Mutations in a minibinder against a Pseudomonas OmpR/PhoB-type domain

The starting design is a 64-residue minibinder that lays two helices against an OmpR/PhoB-type domain-containing protein from Pseudomonas. The target sequence may represent just one domain of that protein. All structures and binding outcomes described here are computed predictions, not measurements.

Target: MNSAIDHSPSESFMFDRWRLQSDGTLMHAGRVVHVPPKELCVLRLLLGSAGLVVSKDQLLGAVWPGTDAAEESLTRCIYVLRKLLKEDRDFITTVYGQGYRFDCAVVGPAVRTELSNSI

Starting design: PSPRELLRERLEIELMNTDEEIGELAFIIRQYTENGKDPADAIKDYLEKVARYSELGEMIEAVQ

Computed backbone of the complex, before any changes:
């Protein structure tokens, strides 16, 4: 019984030619890309909910806990992430009046762990 | 809804999303300028989004 269920850390994500490893290392085509700490937190949240809108309030509350962080801080993080990830496409969509959505197929524990269809 | 109505609705949503992105880039440009940072990349992105906004407007008009 190889029942040692591999519940690898849930922060390992792959999208397009990118990989975010569980230790927070972002890789593109085998190269490390540095992601500042707040931007990394935002990216993890978006990847964990890929295809779904994550509200500005959810992002602010999770990334700047216990503070009354301004939306401008999030706006700066989103801009930095867009520049870091800008190769072939825009992965992050601003959803008017709501928040942000990660618009790419993501392979990872939170998004695709139950995608088992072989039909 | 009809395929035509669905297309118009998707275009209108993208138009509103693009408008908000333009505002976000305007803020980045002002922040960079005020802090003595080079805003050139943000200006380029801003202009691309403005062009996309105009294109979406034309597409919506064509569907109506």
């Amino acid at each position: 019984m190889n029942s040692a269920i591999d519940h690898s850390p849930s922060e390992s994500f792959m999208f397009d030619r990118w990989r975010l490893q569980s230790d927070g290392t972002l890789m593109h085509a085998g190269r490390v890309v540095h992601v500042p700490p707040k931007e990394l937190c935002v990216l993890r949240l978006l990847l964990g909910s890929a295809g779904l809108v994550v509200s500005k309030d959810q992002l602010l509350g999770a990334v700047w806990p216990g503070t009354d962080a301004a939306e401008e801080s999030l706006t700066r993080c989103i801009y930095v992430l867009r520049k870091l990830l800008k190769e072939d496409r825009d992965f992050i969509t601003t959803v008017y009046g709501q928040g942000y959505r990660f618009d790419c197929a993501v392979v990872g524990p939170a998004v695709r762990t139950e995608l088992s269809n072989s039909i | 809804p009809s395929p035509r109505e669905l297309l118009r609705e998707r275009l209108e949503i993208e138009l509103m999303n693009t408008d908000e992105e333009i505002g976000e880039l305007a803020f980045i440009i002002r922040q960079y300028t005020e802090n003595g940072k080079d805003p050139a990349d943000a200006i380029k992105d801003y202009l691309e989004k403005v062009a996309r906004y105009s294109e979406l407007g034309e597409m919506i008009e064509a569907v109506q």

Helix 1 of the binder supplies most of the interface. Its Met16 and Asn17 sit along the target's strand and loop from Thr94 to Tyr96, while Glu20, Glu21 and Glu24 form salt bridges to the target's Lys56 or Arg82. Further along, the binder's Leu25, Phe27, Ile28, Gln31 and Tyr32 cover the target helix that carries Glu72, Thr75, Arg76 and Tyr79. Helix 2 puts Ala42 against that same tyrosine and pairs charged side chains with the target's Lys83, Lys86 and Asp90. Every mutation below is in the binder, and each mutant is made from and compared with the running best, initially the starting design.

Asp38→Asn, in the loop between the helices, ranks far worse. Asp38 has no stable contact with the target, yet the mutant cannot be placed on it with confidence, so contacts do not explain the result. Aspartate often stabilizes the start of a helix, and one possibility is that Asp38 helps to position helix 2.

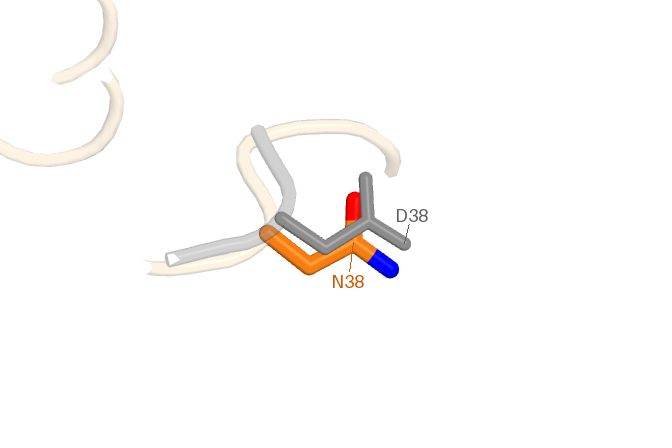
Asp38→Asn overlaid on the earlier design's pose, with the old side chain gray and the new one orange; target residues, blue in other close-ups, are too distant to appear. Here and below, any dashes link polar atoms that lie close in one sampled model; the description keeps to bonds found in a majority of the models.

With Asn17→Ser in helix 1 and Asp45→Glu in helix 2, predicted affinity is much lower. Asn17 hydrogen-bonds to the backbone of the target's Thr94 and Tyr96, and Asp45 forms salt bridges with the target's Lys83 and Lys86. The mutant has no reliable binding position. Serine may be too short to reach the backbone, or the longer glutamate may misplace its charge; the two effects cannot be separated.

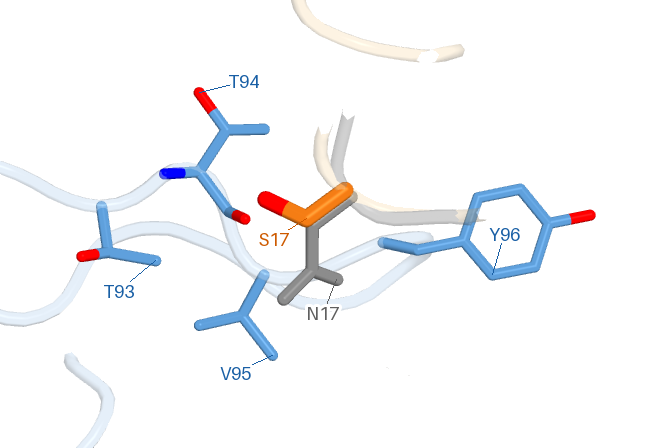
Asn17→Ser on the earlier design's pose, beside target residues Thr93 to Tyr96.

The mutant carrying Glu21→Leu and Asp41→Leu is predicted to bind far worse. Glu21 pairs with the target's Arg82 and hydrogen-bonds to the backbone of its Thr94, while Asp41, in helix 2, rests against the target's Lys83. A leucine side chain can form neither salt bridges nor hydrogen bonds, which may be why the model no longer settles on a complex.

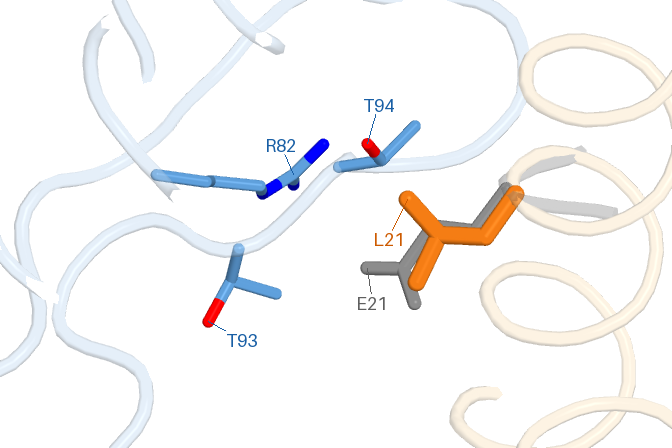
Glu21→Leu on the earlier design's pose, with the target's Arg82, Thr93 and Thr94.

Glu20→His together with Glu24→Ala makes the design much less likely to bind, by the model. Glu20 normally reaches the target's Lys56 and the backbone of its Gly97. One turn along, Glu24 pairs with the target's Arg82 and hydrogen-bonds to its Thr94 and Tyr100. The mutant's placement is uncertain, plausibly because two negative charges facing basic residues are removed at once.

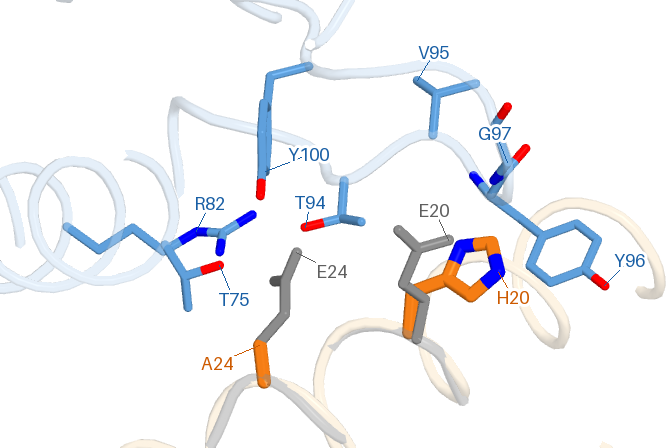
Glu20→His and Glu24→Ala on the earlier design's pose, among target residues including Arg82, Thr94, Gly97 and Tyr100.

Phe27→Lys sharply lowers predicted affinity. The phenylalanine ring lies against Glu72 and Thr75 of the target helix, and with lysine no convincing arrangement emerges. Although lysine could in principle pair with that glutamate, the site appears to prefer a broad nonpolar surface.

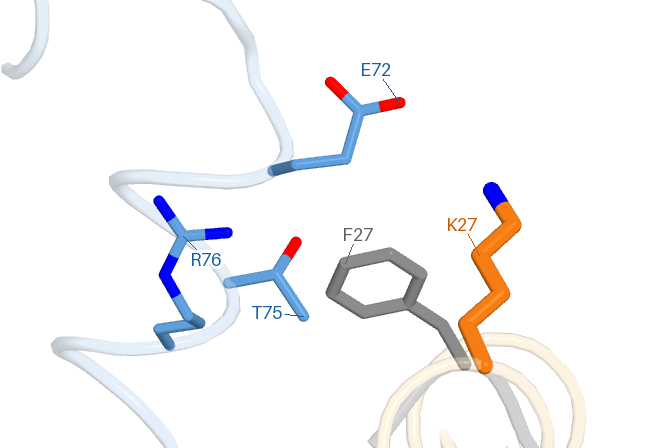
Phe27→Lys on the earlier design's pose, facing the target's Glu72, Thr75 and Arg76.

Pro3→Glu and Asp19→Arg, both in helix 1, give a mutant that ranks better. Neither position touches the target consistently before or after, so direct contacts offer no explanation. Replacing proline may alter the start of the helix, and arginine may ease repulsion in a very acidic stretch of the binder, but neither mutation can be credited alone. Both are carried forward in the new running best.

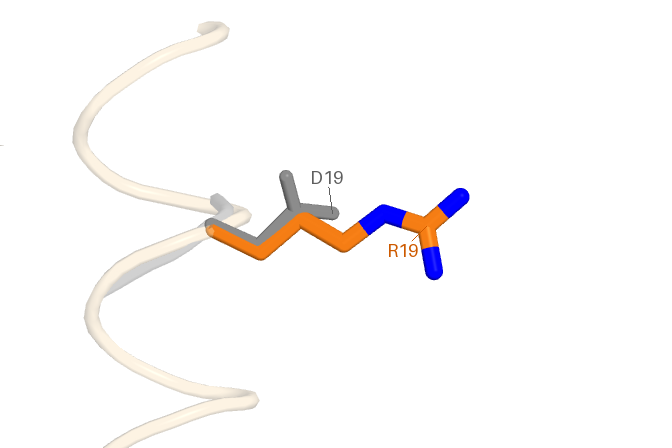
Asp19→Arg, with no target residue near enough to be drawn.

Combining Glu20→Leu with Tyr32→Gln gives far lower predicted affinity. Leucine cannot reproduce Glu20's bonds to the target's Lys56 and Gly97, and glutamine lacks the ring that Tyr32 sets against the target's Tyr79. The mutations affect opposite ends of helix 1's binding face, and either could account for the model's inability to place the binder confidently.

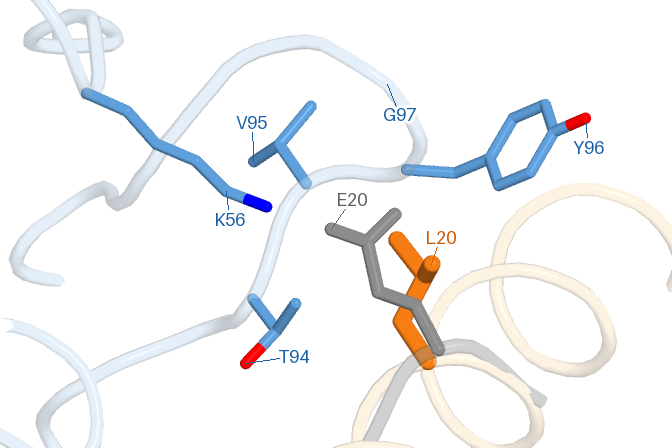
Glu20→Leu on the earlier design's pose, near the target's Lys56 and Thr94 to Gly97.

Gln31→Tyr, toward the end of helix 1, is predicted to bind better. Both side chains lie against the target's Arg76, so the partner is unchanged. The likely gain is in the quality of the contact, since an aromatic ring offers arginine a flat, electron-rich face and has less flexibility to lose than glutamine. Tyr31 joins Glu3 and Arg19 in the running best.

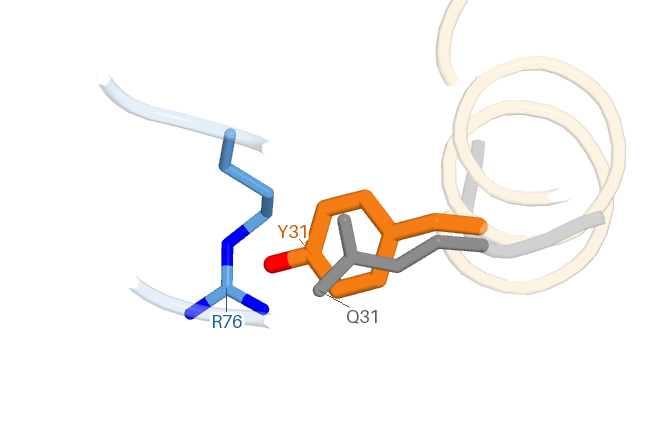
Gln31→Tyr next to the target's Arg76.

Gly36→Ser leaves predicted affinity about the same. This loop position makes no lasting contact with the target as either residue, and the turn seems able to accommodate a small side chain. The running best keeps glycine.

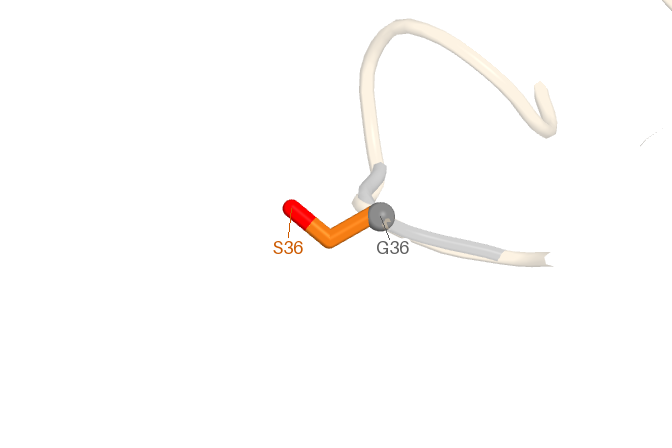
Gly36→Ser, with no target residue within drawing range.

Glu20→Lys ranks far worse. The mutation puts a positive charge where glutamate forms a salt bridge with the target's Lys56, and no dependable complex is predicted. Repulsion and loss of the hydrogen bond to the target's Gly97 are the probable causes. As a single mutation, it supports the idea that losing Glu20 also contributes to the results with histidine and leucine.

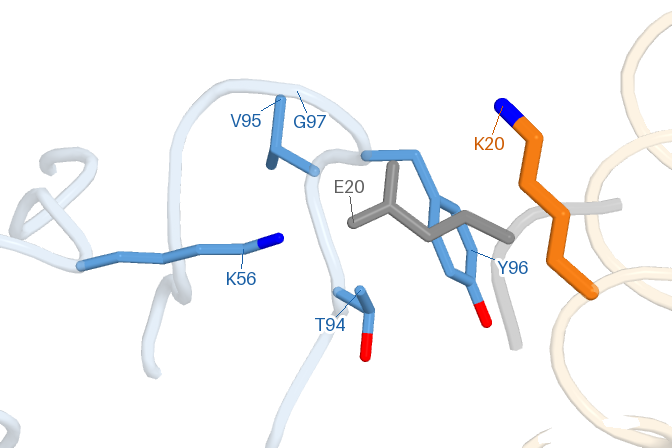
Glu20→Lys with the target's Lys56, Thr94, Val95, Tyr96 and Gly97.

By the model, the mutant with Glu21→Ser and Phe27→Arg is much less likely to bind. Ser21 still hydrogen-bonds to the target's Thr94 but has no salt bridge to its Arg82. Arg27 forms a salt bridge with the target's Glu72, while giving up the contacts that Phe27 makes with Thr75 and Arg76 in the running best. The binder's Asp45 also gains a hydrogen bond to the target's Tyr79. The new polar contacts apparently do not repay the losses, though each mutation's share is unknown.

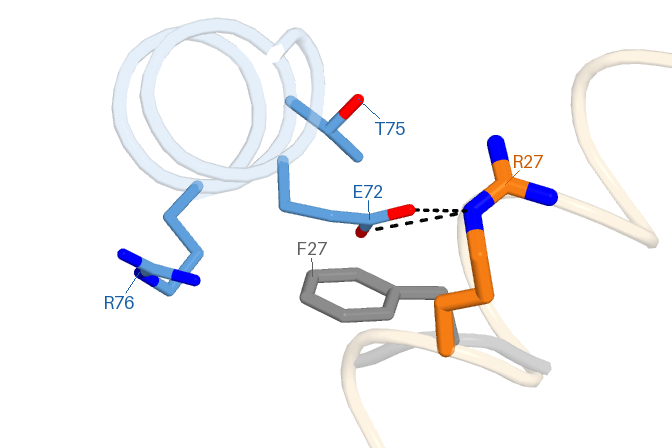
Phe27→Arg beside the target's Glu72, Thr75 and Arg76.

Predicted affinity is lower with Leu25→Met and Tyr31→Trp. Position 25 still touches the target's Tyr79 and position 31 its Arg76, so the list of partners does not explain the drop. The more flexible methionine or the bulkier tryptophan may simply fit less well.

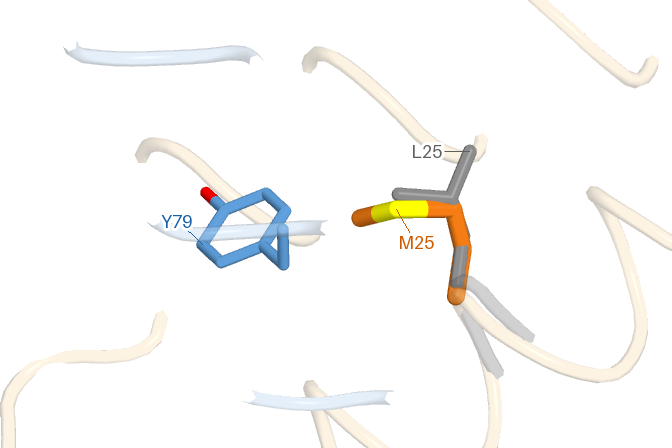
Leu25→Met against the target's Tyr79.

Glu21→Lys with Ala42→Asn is predicted to bind much worse. Lysine turns the partner of the target's Arg82 into a like charge. Asparagine adds polar bulk where Ala42 sits close enough to the target's Tyr79 to hydrogen-bond through its own backbone. The binder's position becomes uncertain, which could reflect repulsion, crowding or both.

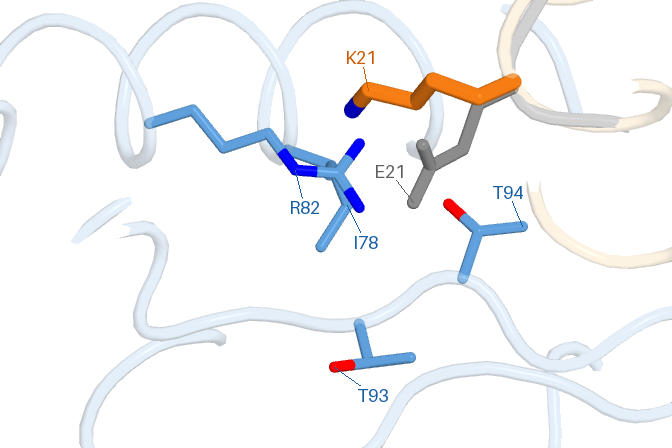
Glu21→Lys on the earlier design's pose, with the target's Ile78, Arg82, Thr93 and Thr94.

The Tyr32→Asp mutant ranks worse. Aspartate forms a new salt bridge with the target's Arg76, but the ring's contact with the target's Tyr79 disappears, and the binder's Ala42 no longer nestles against that tyrosine either. This suggests that covering Tyr79 is worth more here than an extra charge pair.

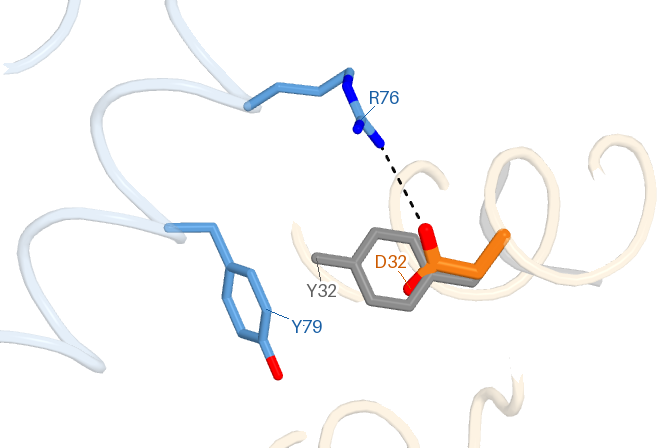
Tyr32→Asp with the target's Arg76 and Tyr79.

For Glu20→Trp plus Ile28→Leu, predicted affinity is far lower. Trp20 lies against the target's Lys56, Thr94 and Tyr96, but without glutamate's salt bridge or hydrogen bond. Leu28 keeps isoleucine's partners on the target, Thr75, Arg76 and Tyr79. Elsewhere, the binder's Glu24 loses its salt bridge to the target's Arg82, while the binder's Asp41 backbone and Asp45 gain hydrogen bonds to Tyr79. Loss of the charge pairs is the likelier cause, although a cost from leucine's different shape cannot be excluded.

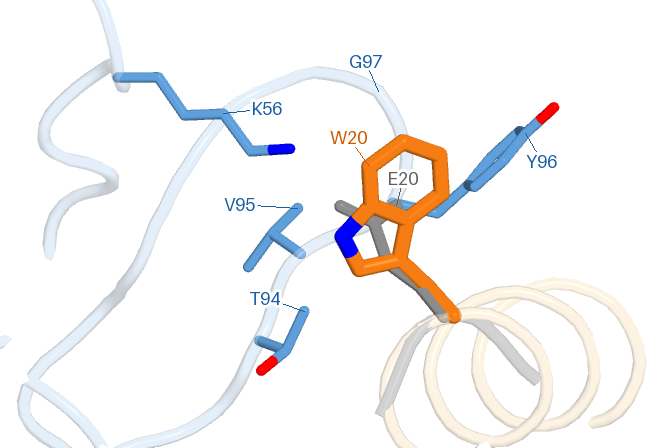
Glu20→Trp near the target's Lys56 and Thr94 to Gly97.

Leu15→Phe and Tyr32→Pro together rank far worse. Leu15 has no regular partner on the target, whereas Tyr32 helps cover the target's Tyr79. The model finds no trustworthy fit for this mutant. Proline both removes the aromatic ring and tends to break helices, making it the more obvious suspect, but Phe15 is not tested separately.

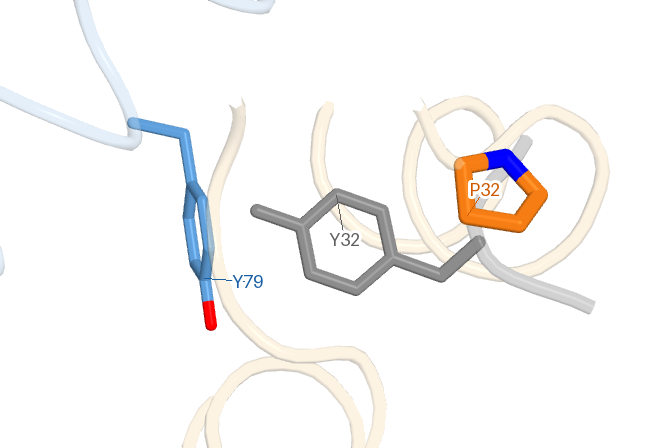
Tyr32→Pro on the earlier design's pose, beside the target's Tyr79.

Phe27→Trp makes binding less likely, by the model. Tryptophan keeps contact with the target's Glu72 and Arg76 but loses its Thr75. The penalty is smaller than with lysine, consistent with a site that suits an aromatic ring but seats the smaller phenyl group better.

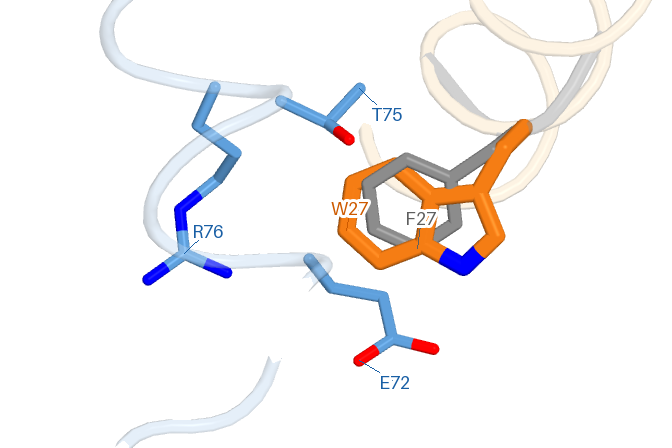
Phe27→Trp with the target's Glu72, Thr75 and Arg76.

Glu9→Arg, early in helix 1, ranks about level with the running best and is not kept. Neither side chain engages the target steadily. Making the binder less negative is apparently not enough in itself to improve the prediction.

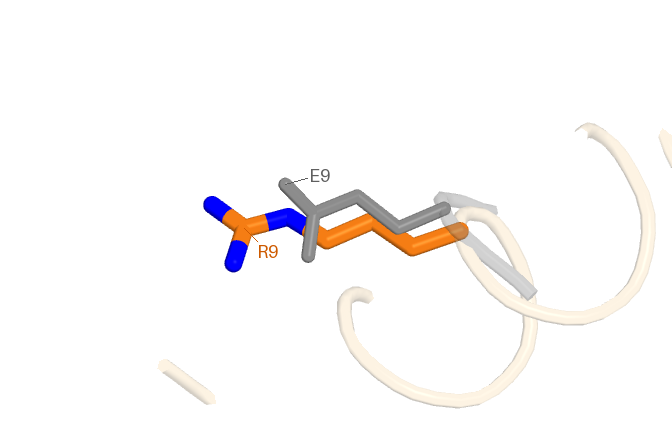
Glu9→Arg, with no target residue close enough to show.

The best design overall carries Pro3→Glu, Asp19→Arg and Gln31→Tyr. It ranks far better than the starting design, and its interface is predicted with confidence.

Final design: PSERELLRERLEIELMNTREEIGELAFIIRYYTENGKDPADAIKDYLEKVARYSELGEMIEAVQ

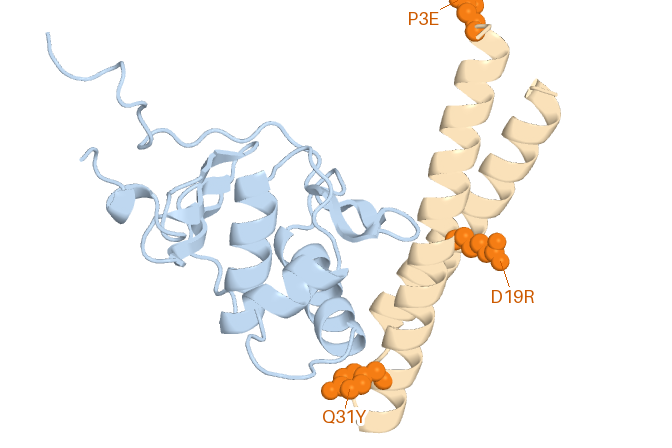
The whole final complex, with the target pale blue, the binder pale orange and the side chains that differ from the start as orange spheres.

Against this target, the predictions favor a helix with an acidic patch followed by a nonpolar, aromatic one. The binder's Glu20 meets the target's Lys56 and Gly97 backbone, while Glu21 and Glu24 meet its Arg82 and Thr94. Every mutant that replaces one of these glutamates ranks far worse, though only position 20 is tested alone. Over the target helix, the favored binder residues are phenylalanine at 27, tyrosine at 31 against Arg76, and tyrosine at 32 against Tyr79. The binder's aliphatic Leu25 and Ile28 and small Ala42 complete that patch. Its Met16 and Asn17 hold the edge by the target's Tyr96, and its Asp45 and Lys49 pair with the target's Lys86 and Asp90, but the individual value of these supporting residues is untested.

The predictions argue against neutralizing or reversing the acidic patch, trading the rings at 27 and 32 for charged residues even when a salt bridge results, and enlarging Phe27 to tryptophan. Away from the interface, they favor keeping Asp38 in the binder's loop and carrying Glu3 and Arg19 together.